Interviewer: A phenylalanine sits among glutamates on a strand of our target, the glycine cleavage system H protein. The target reads: MNTPKELRYTKEHEWVRVEGENVRIGITDYAQSELGDIVFVELPEVGAEVTANEPFGSVESVKTVSELYAPISGTVVEVNEALNDHPEYVNESPYDKAWMIVVKPNDLSEIDNLLTAEQYEAMINEG

The starting nanobody, numbered sequentially along its chain, reads: QVQLQESGGGLVQAGGSLRLSCKASGITVSSYNMTWYRQAPGKERELVALISSKGKIVTVDSVKGRFTISRDNVQNTVYLEMNNLKPEDTAVYYCNAYNWRLGLHYWGQGTQVTVSS

Predicted starting complex, target first:
Amino acid sequence: MNTPKELRYTKEHEWVRVEGENVRIGITDYAQSELGDIVFVELPEVGAEVTANEPFGSVESVKTVSELYAPISGTVVEVNEALNDHPEYVNESPYDKAWMIVVKPNDLSEIDNLLTAEQYEAMINEG
Amino acid sequence: QVQLQESGGGLVQAGGSLRLSCKASGITVSSYNMTWYRQAPGKERELVALISSKGKIVTVDSVKGRFTISRDNVQNTVYLEMNNLKPEDTAVYYCNAYNWRLGLHYWGQGTQVTVSS
């Protein structure tokens, strides 16, 4: 499993990358492997408000549907429209092509509440 | 009270066609992602086709070109038109309504489709 060291993680398998004042969010390599083939991704619109630990969208595989949980509260400033036509990017490139939303956080310090890569790996390996 | 009622299943010969209906009450189908799933004996349930609240359609590769999902907002009904049926399409077909903003799933009781050779 690939778990980039520079990212922060949620218990619900979202990753977070800090990009200046903003954060970029997607789901982990572990999450996509557990879900199987992704066929549909539903994301909020630019300008939507998201609230930490509440759903911001959904991802659907042949096997199941899973809610996507916001790692941090803020305003959505970008949405990855490529996932409308290419949901398989979630399986193929979870950390690069399949980023889902970019959020301008209400309080960037909330990032400190998230798991480090080591903590996340410990959790998924029988934490 | 929300109810999803599937109908239109039955026994059909290979190569034949069926049209499944999922009539909803207690919800408006256009406000939900509406999905047909199927489950064959001894197999896990699998997604067949989806129509999102915004009208996006997804059909899995194994039935693409043979099955068509559609929605009638006036009749509050979702359809699955199944053509060129094969024995491997034999399953119970379930209608599902999902809205991630509400975190709610609703399921029908299913309708049996049996395709004989």

How do they meet?

Designer: The binder's CDR2 gathers around that residue, the target's Phe40, while CDR3 lies across the target's Glu42, Ser58, Val65 and Glu67. All structures and binding effects here are predictions from modelled interfaces, not measurements.

Interviewer: What about serine in place of the binder's Asn33, in CDR1, with asparagine in place of Ser53, in CDR2?

Designer: Predicted affinity falls sharply. Asn33 hydrogen-bonds to the target's Glu42, which Ser53 only grazes. Serine may be too short for that bond, but the variant has no reliable pose to check.

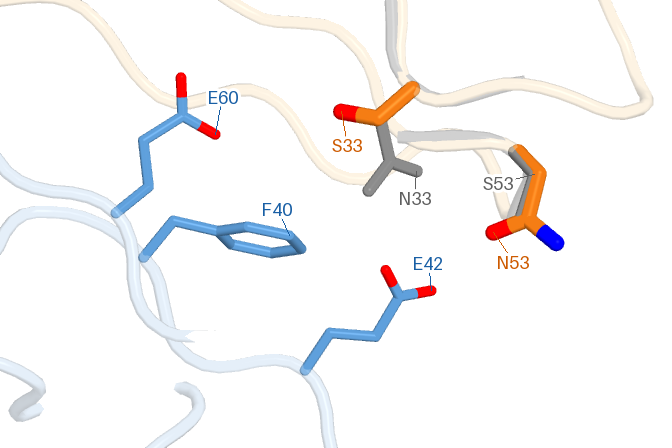
Serine in place of Asn33 and asparagine in place of Ser53, overlaid on the earlier pose, with old side chains gray, new ones orange and target Phe40, Glu42 and Glu60 blue. These views use one predicted model apiece and draw its polar contacts as dashes; a bond that most other predictions lack is treated as absent in the text.

Interviewer: And in CDR3, phenylalanine in place of Asn96 with histidine in place of Tyr98?

Designer: Computed binding goes up, making this the running best. Phe96 packs against the target's Val65, a hydrophobic contact asparagine lacks. His98 gives up some of tyrosine's packing but still touches Val65 and hydrogen-bonds to Glu67. The binder's Thr35 and Trp100 gain hydrogen bonds to Glu60 and Glu42, respectively. Either mutation could be responsible.

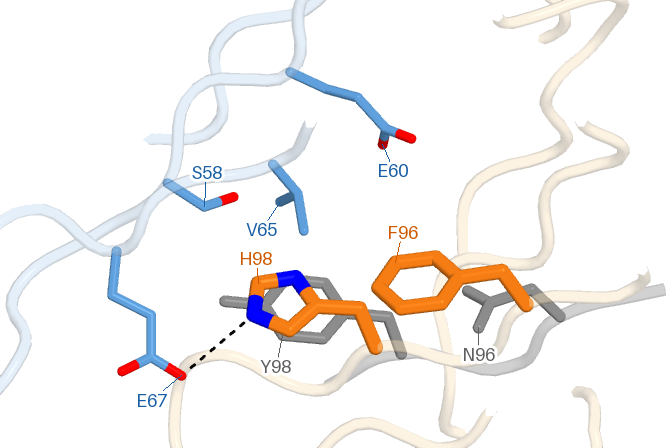
Phenylalanine in place of Asn96 and histidine in place of Tyr98, with target Glu60, Val65 and Glu67.

Interviewer: Asparagine in place of Ser52, in CDR2?

Designer: That is predicted to impair binding. Both residues rest against the target's Phe40, so the contacts don't explain it; perhaps space is tight.

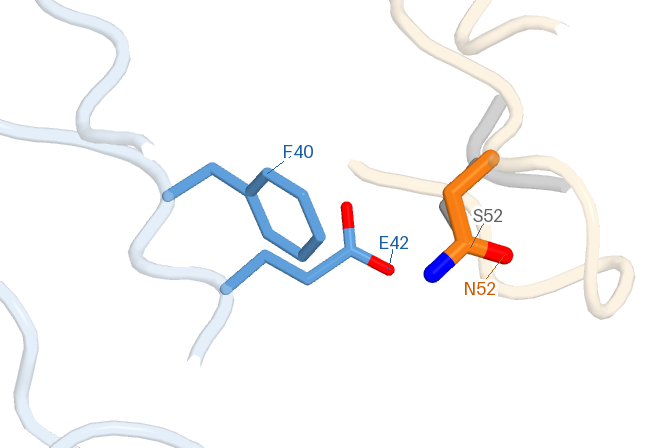
Asparagine in place of Ser52, with target Phe40 and Glu42.

Interviewer: Histidine in place of both Leu50 and Lys54, also in CDR2?

Designer: Expect a far weaker binder, with no dependable pose. Leu50 packs against the target's Phe40 and Glu60, and Lys54 forms a salt bridge with Glu45. Polar, mostly uncharged histidine probably replaces neither well.

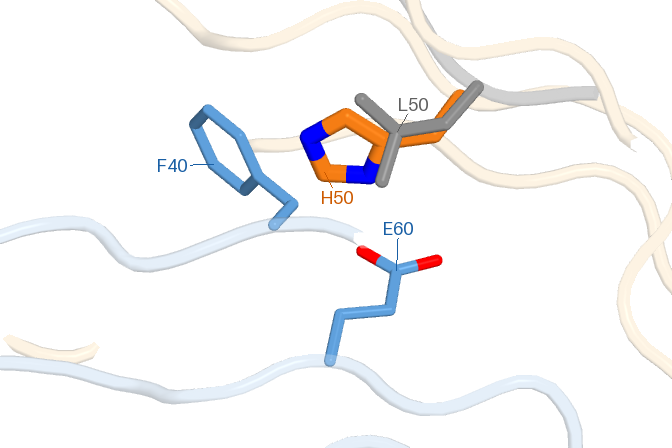
Histidine in place of Leu50, with target Phe40 and Glu60.

Interviewer: How about phenylalanine in place of Leu50 and tyrosine in place of Lys56, in the same loop?

Designer: Predicted affinity falls. Both rings preserve the old contacts, including position 56's packing on the target's Phe40 and hydrogen bond to the Asn84 backbone. However, the binder's Thr35 loses Glu60 and its Leu47 loses Val39, suggesting that the bulk displaces neighbours.

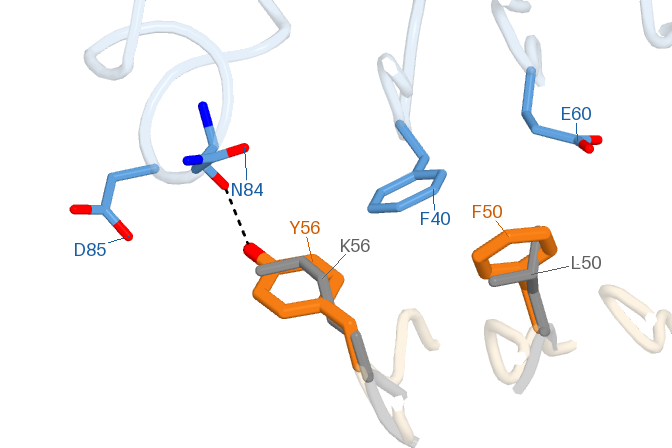
Phenylalanine in place of Leu50 and tyrosine in place of Lys56, with target Phe40, Glu60 and Asn84.

Interviewer: Isoleucine in place of Leu50, with CDR3 taking tyrosine in place of Phe96 and serine in place of Leu104?

Designer: Computed binding holds about level, so the running best stays. The conservative mutations at 50 and 96 retain their packing, and neither residue at 104 steadily touches the target. The binder's His105 gains a hydrogen bond to Glu67, without evident net benefit.

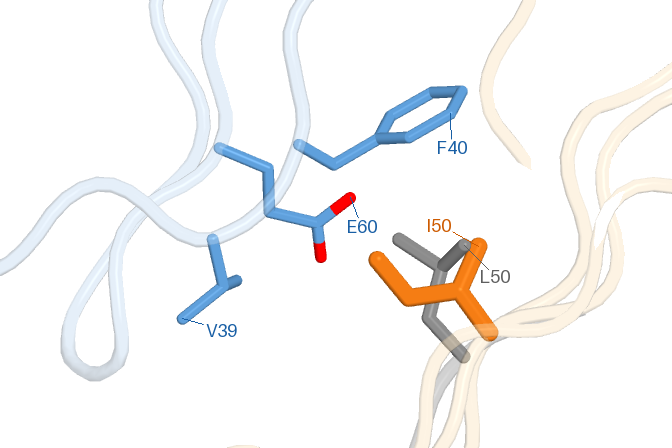
Isoleucine in place of Leu50, with target Val39, Phe40 and Glu60.

Interviewer: Tyrosine in place of Asn33?

Designer: Computed binding drops steeply, and no convincing pose emerges. The large ring probably cannot fit where the compact amide bonds to the target's Glu42.

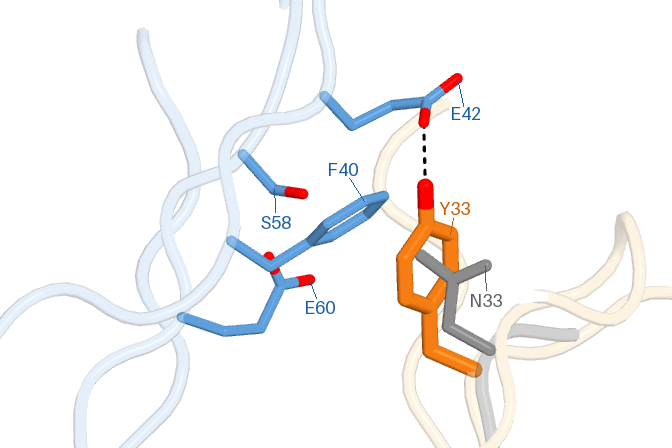
Tyrosine in place of Asn33, with target Phe40, Glu42 and Glu60.

Interviewer: Lysine in place of Leu50?

Designer: That is predicted to impair binding severely. Lysine keeps the packing and adds a salt bridge to the target's Glu60, but the binder's Thr35 loses its bond to that glutamate and Leu47 leaves Val39. The bridge may not repay burying a charge and disturbing neighbours.

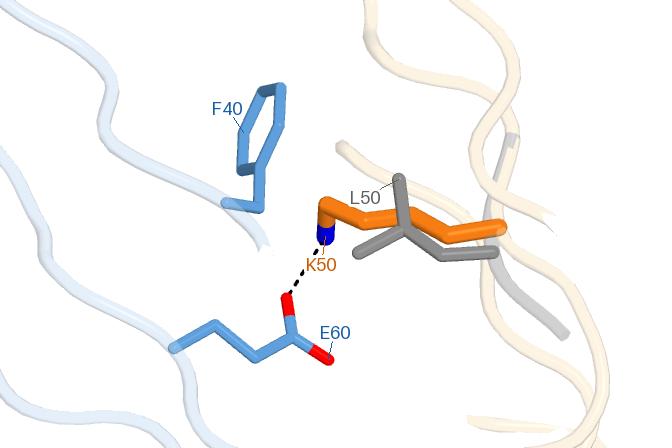
Lysine in place of Leu50, with target Phe40 and Glu60.

Interviewer: Tyrosine in place of Leu50, plus tryptophan in place of Asn99 and histidine in place of Trp100 in CDR3?

Designer: Predicted affinity plunges, leaving no trustworthy pose. Asn99 only brushes the target's Glu67, but Trp100 bonds to Glu42 and spreads across Pro55 through Ser58. Histidine probably covers less, though any of these mutations could contribute.

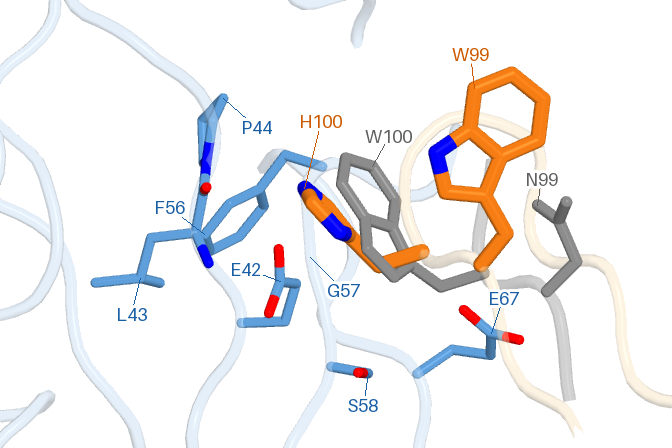
Tryptophan in place of Asn99 and histidine in place of Trp100, with target Glu42, Phe56, Ser58 and Glu67.

Interviewer: Aspartate in place of Ser52, arginine in place of His98 and serine in place of Asn99?

Designer: This is expected to be a much weaker binder. Arg98 forms a salt bridge with the target's Glu67, Ser99 makes no lasting contact, and Asp52 still meets Phe40. The contacts give no clear cause, though aspartate adds bulk and negative charge near an acidic surface.

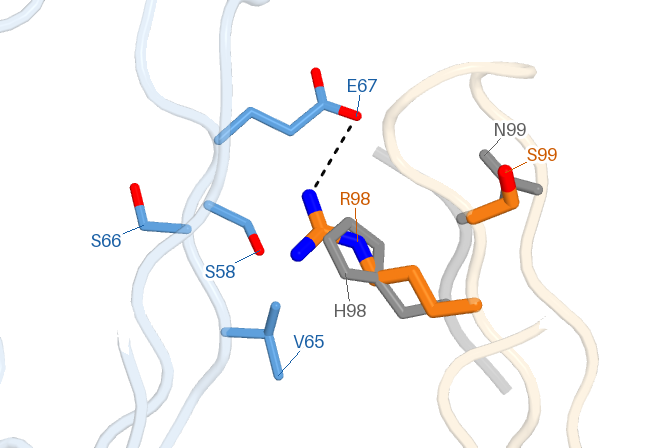
Arginine in place of His98 and serine in place of Asn99, with target Ser58, Val65 and Glu67.

Interviewer: Tyrosine in place of Leu50, isoleucine in place of Lys56 and asparagine in place of His98?

Designer: Computed binding goes far down, and the pose is uncertain. Tyrosine may crowd the target's Phe40, isoleucine's side chain cannot hydrogen-bond to Asn84, and asparagine offers Val65 less surface. Their effects can't be separated.

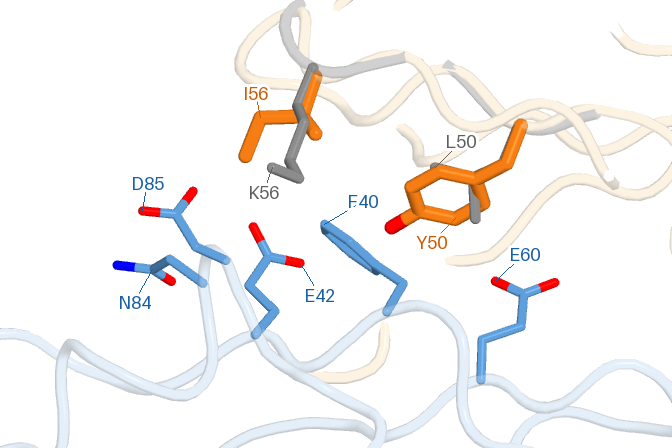
Tyrosine in place of Leu50 and isoleucine in place of Lys56, overlaid on the earlier pose, with target Phe40, Glu60 and Asn84.

Interviewer: Tyrosine in place of Leu102, in CDR3?

Designer: That is predicted to improve binding, and it becomes the running best. Neither residue touches the target consistently, so the effect is presumably indirect. His105 gains a hydrogen bond to the target's Glu67, but that also appears in an earlier variant without a computed gain.

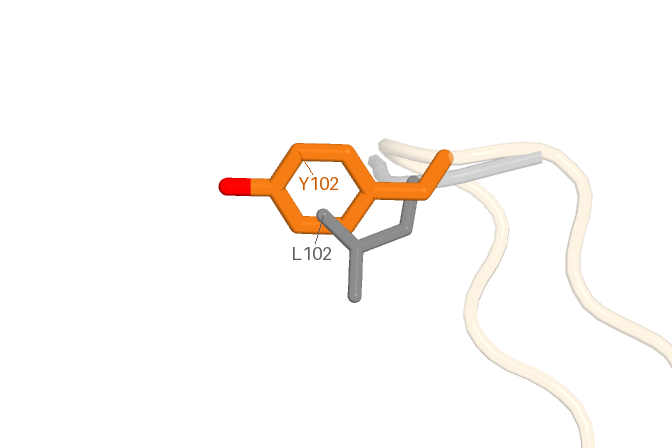
Tyrosine in place of Leu102, with no target residue close enough to draw.

Interviewer: Valine in place of Thr35 in CDR1, threonine in place of Ser53 and phenylalanine in place of Leu104?

Designer: Predicted affinity rises, and all these mutations join the running best. Val35 cannot hydrogen-bond to the target's Glu60, but the binder's His98 switches to it from Glu67. Trp100 loses its Glu42 bond and gains packing on Pro44, while Arg101 forms a salt bridge with Glu45. Thr53 and Phe104 make little or no contact, so the benefit may lie in the rearrangement.

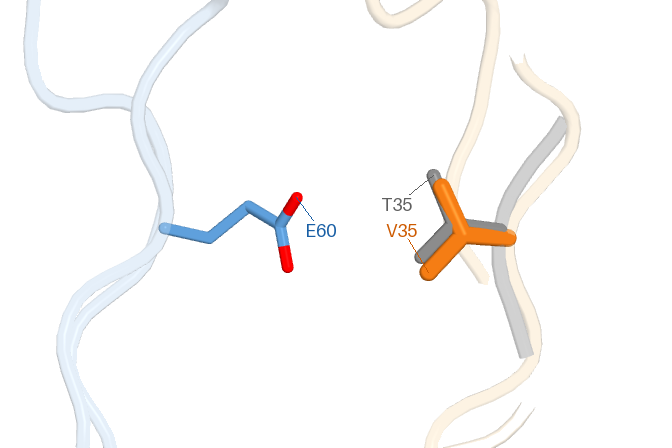
Valine in place of Thr35, with target Glu60.

Interviewer: Tyrosine in place of both Asn33 and CDR3's Arg101?

Designer: Expect a far weaker binder, without a credible pose. This removes the side chains that pair with the target's Glu42 and Glu45, and tyrosine at 33 is already costly alone.

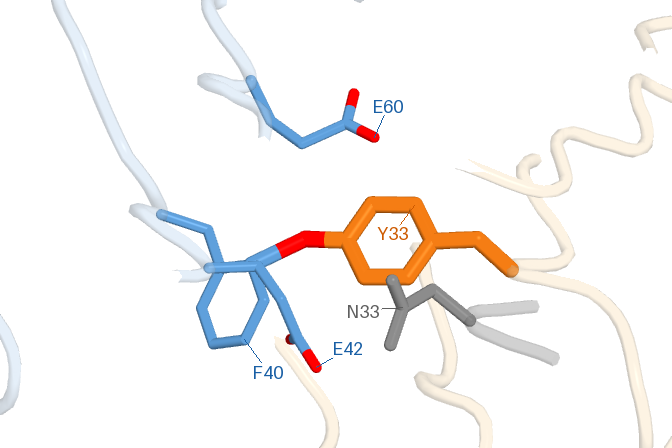
Tyrosine in place of Asn33, with target Phe40, Glu42 and Glu60.

Interviewer: Methionine in place of Phe96?

Designer: Predicted affinity is essentially unchanged, so Phe96 stays. Methionine also packs against the target's Val65, and the binder's His105 adds packing on Glu67. Hydrophobic contact seems to matter more at 96 than aromaticity.

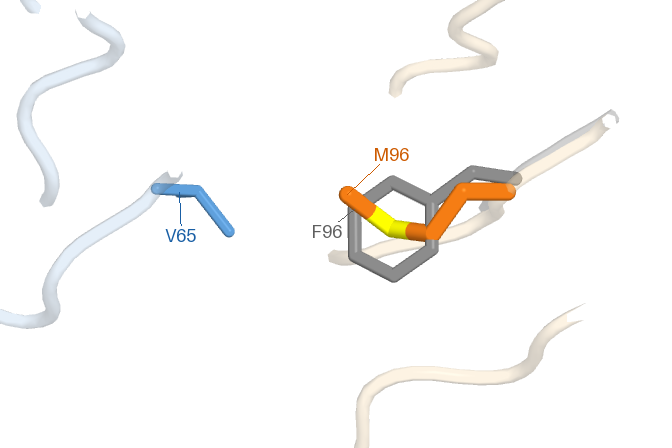
Methionine in place of Phe96, with target Val65.

Interviewer: Isoleucine in place of Val35 and glutamate in place of Leu50?

Designer: Computed binding falls a long way. Ile35 only skims the target, while Glu50 puts negative charge beside its Glu60, a likely repulsion. The binder's Tyr37, Leu47 and His98 all lose hold of Glu60, with His98 returning to Glu67.

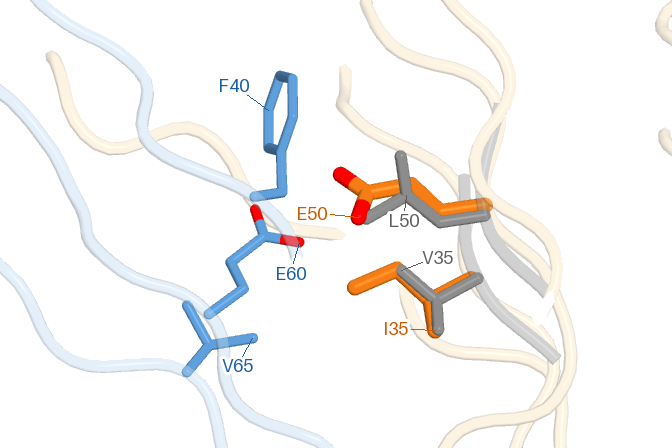
Isoleucine in place of Val35 and glutamate in place of Leu50, with target Phe40, Glu60 and Val65.

Interviewer: Which design comes out best overall?

Designer: The one carrying Val35, Thr53, Phe96, His98, Tyr102 and Phe104. It is predicted to bind far better than the start, with a confidently modelled interface: QVQLQESGGGLVQAGGSLRLSCKASGITVSSYNMVWYRQAPGKERELVALISTKGKIVTVDSVKGRFTISRDNVQNTVYLEMNNLKPEDTAVYYCFAHNWRYGFHYWGQGTQVTVSS

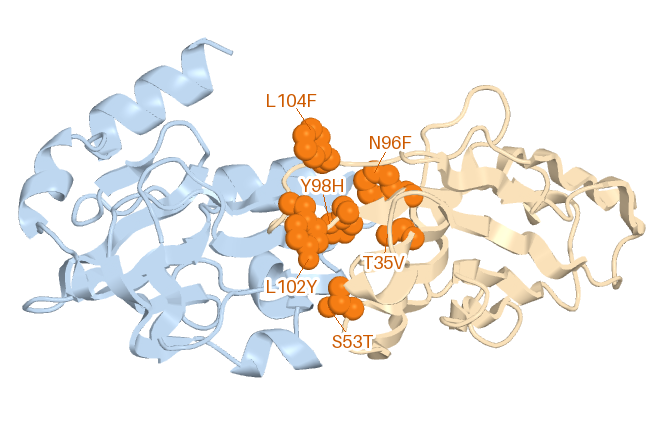
The final complex, target pale blue and binder pale orange, with side chains that differ from the start as orange spheres.

Interviewer: What does this target want from a binder?

Designer: The predictions favor hydrophobic packing flanked by partners for its glutamates. Around the target's Phe40, that means a medium aliphatic residue at binder position 50, small Ser52, and Lys56 reaching the Asn84 backbone. Val65 suits a sizeable hydrophobic residue at 96, and Trp100 covers the patch from Pro55 to Ser58.

Among the glutamates, Glu42 pairs with the binder's Asn33, Glu45 with Arg101, Glu67 with His105, and Glu60 with His98 and framework Tyr37. Framework Leu47 adds packing on Val39 and a backbone hydrogen bond to Val62.

The predictions argue against charges or rings at 50, a ring at 33 and larger residues at 52. Even on this acidic surface, they don't favor a new salt bridge that costs the contacts around it.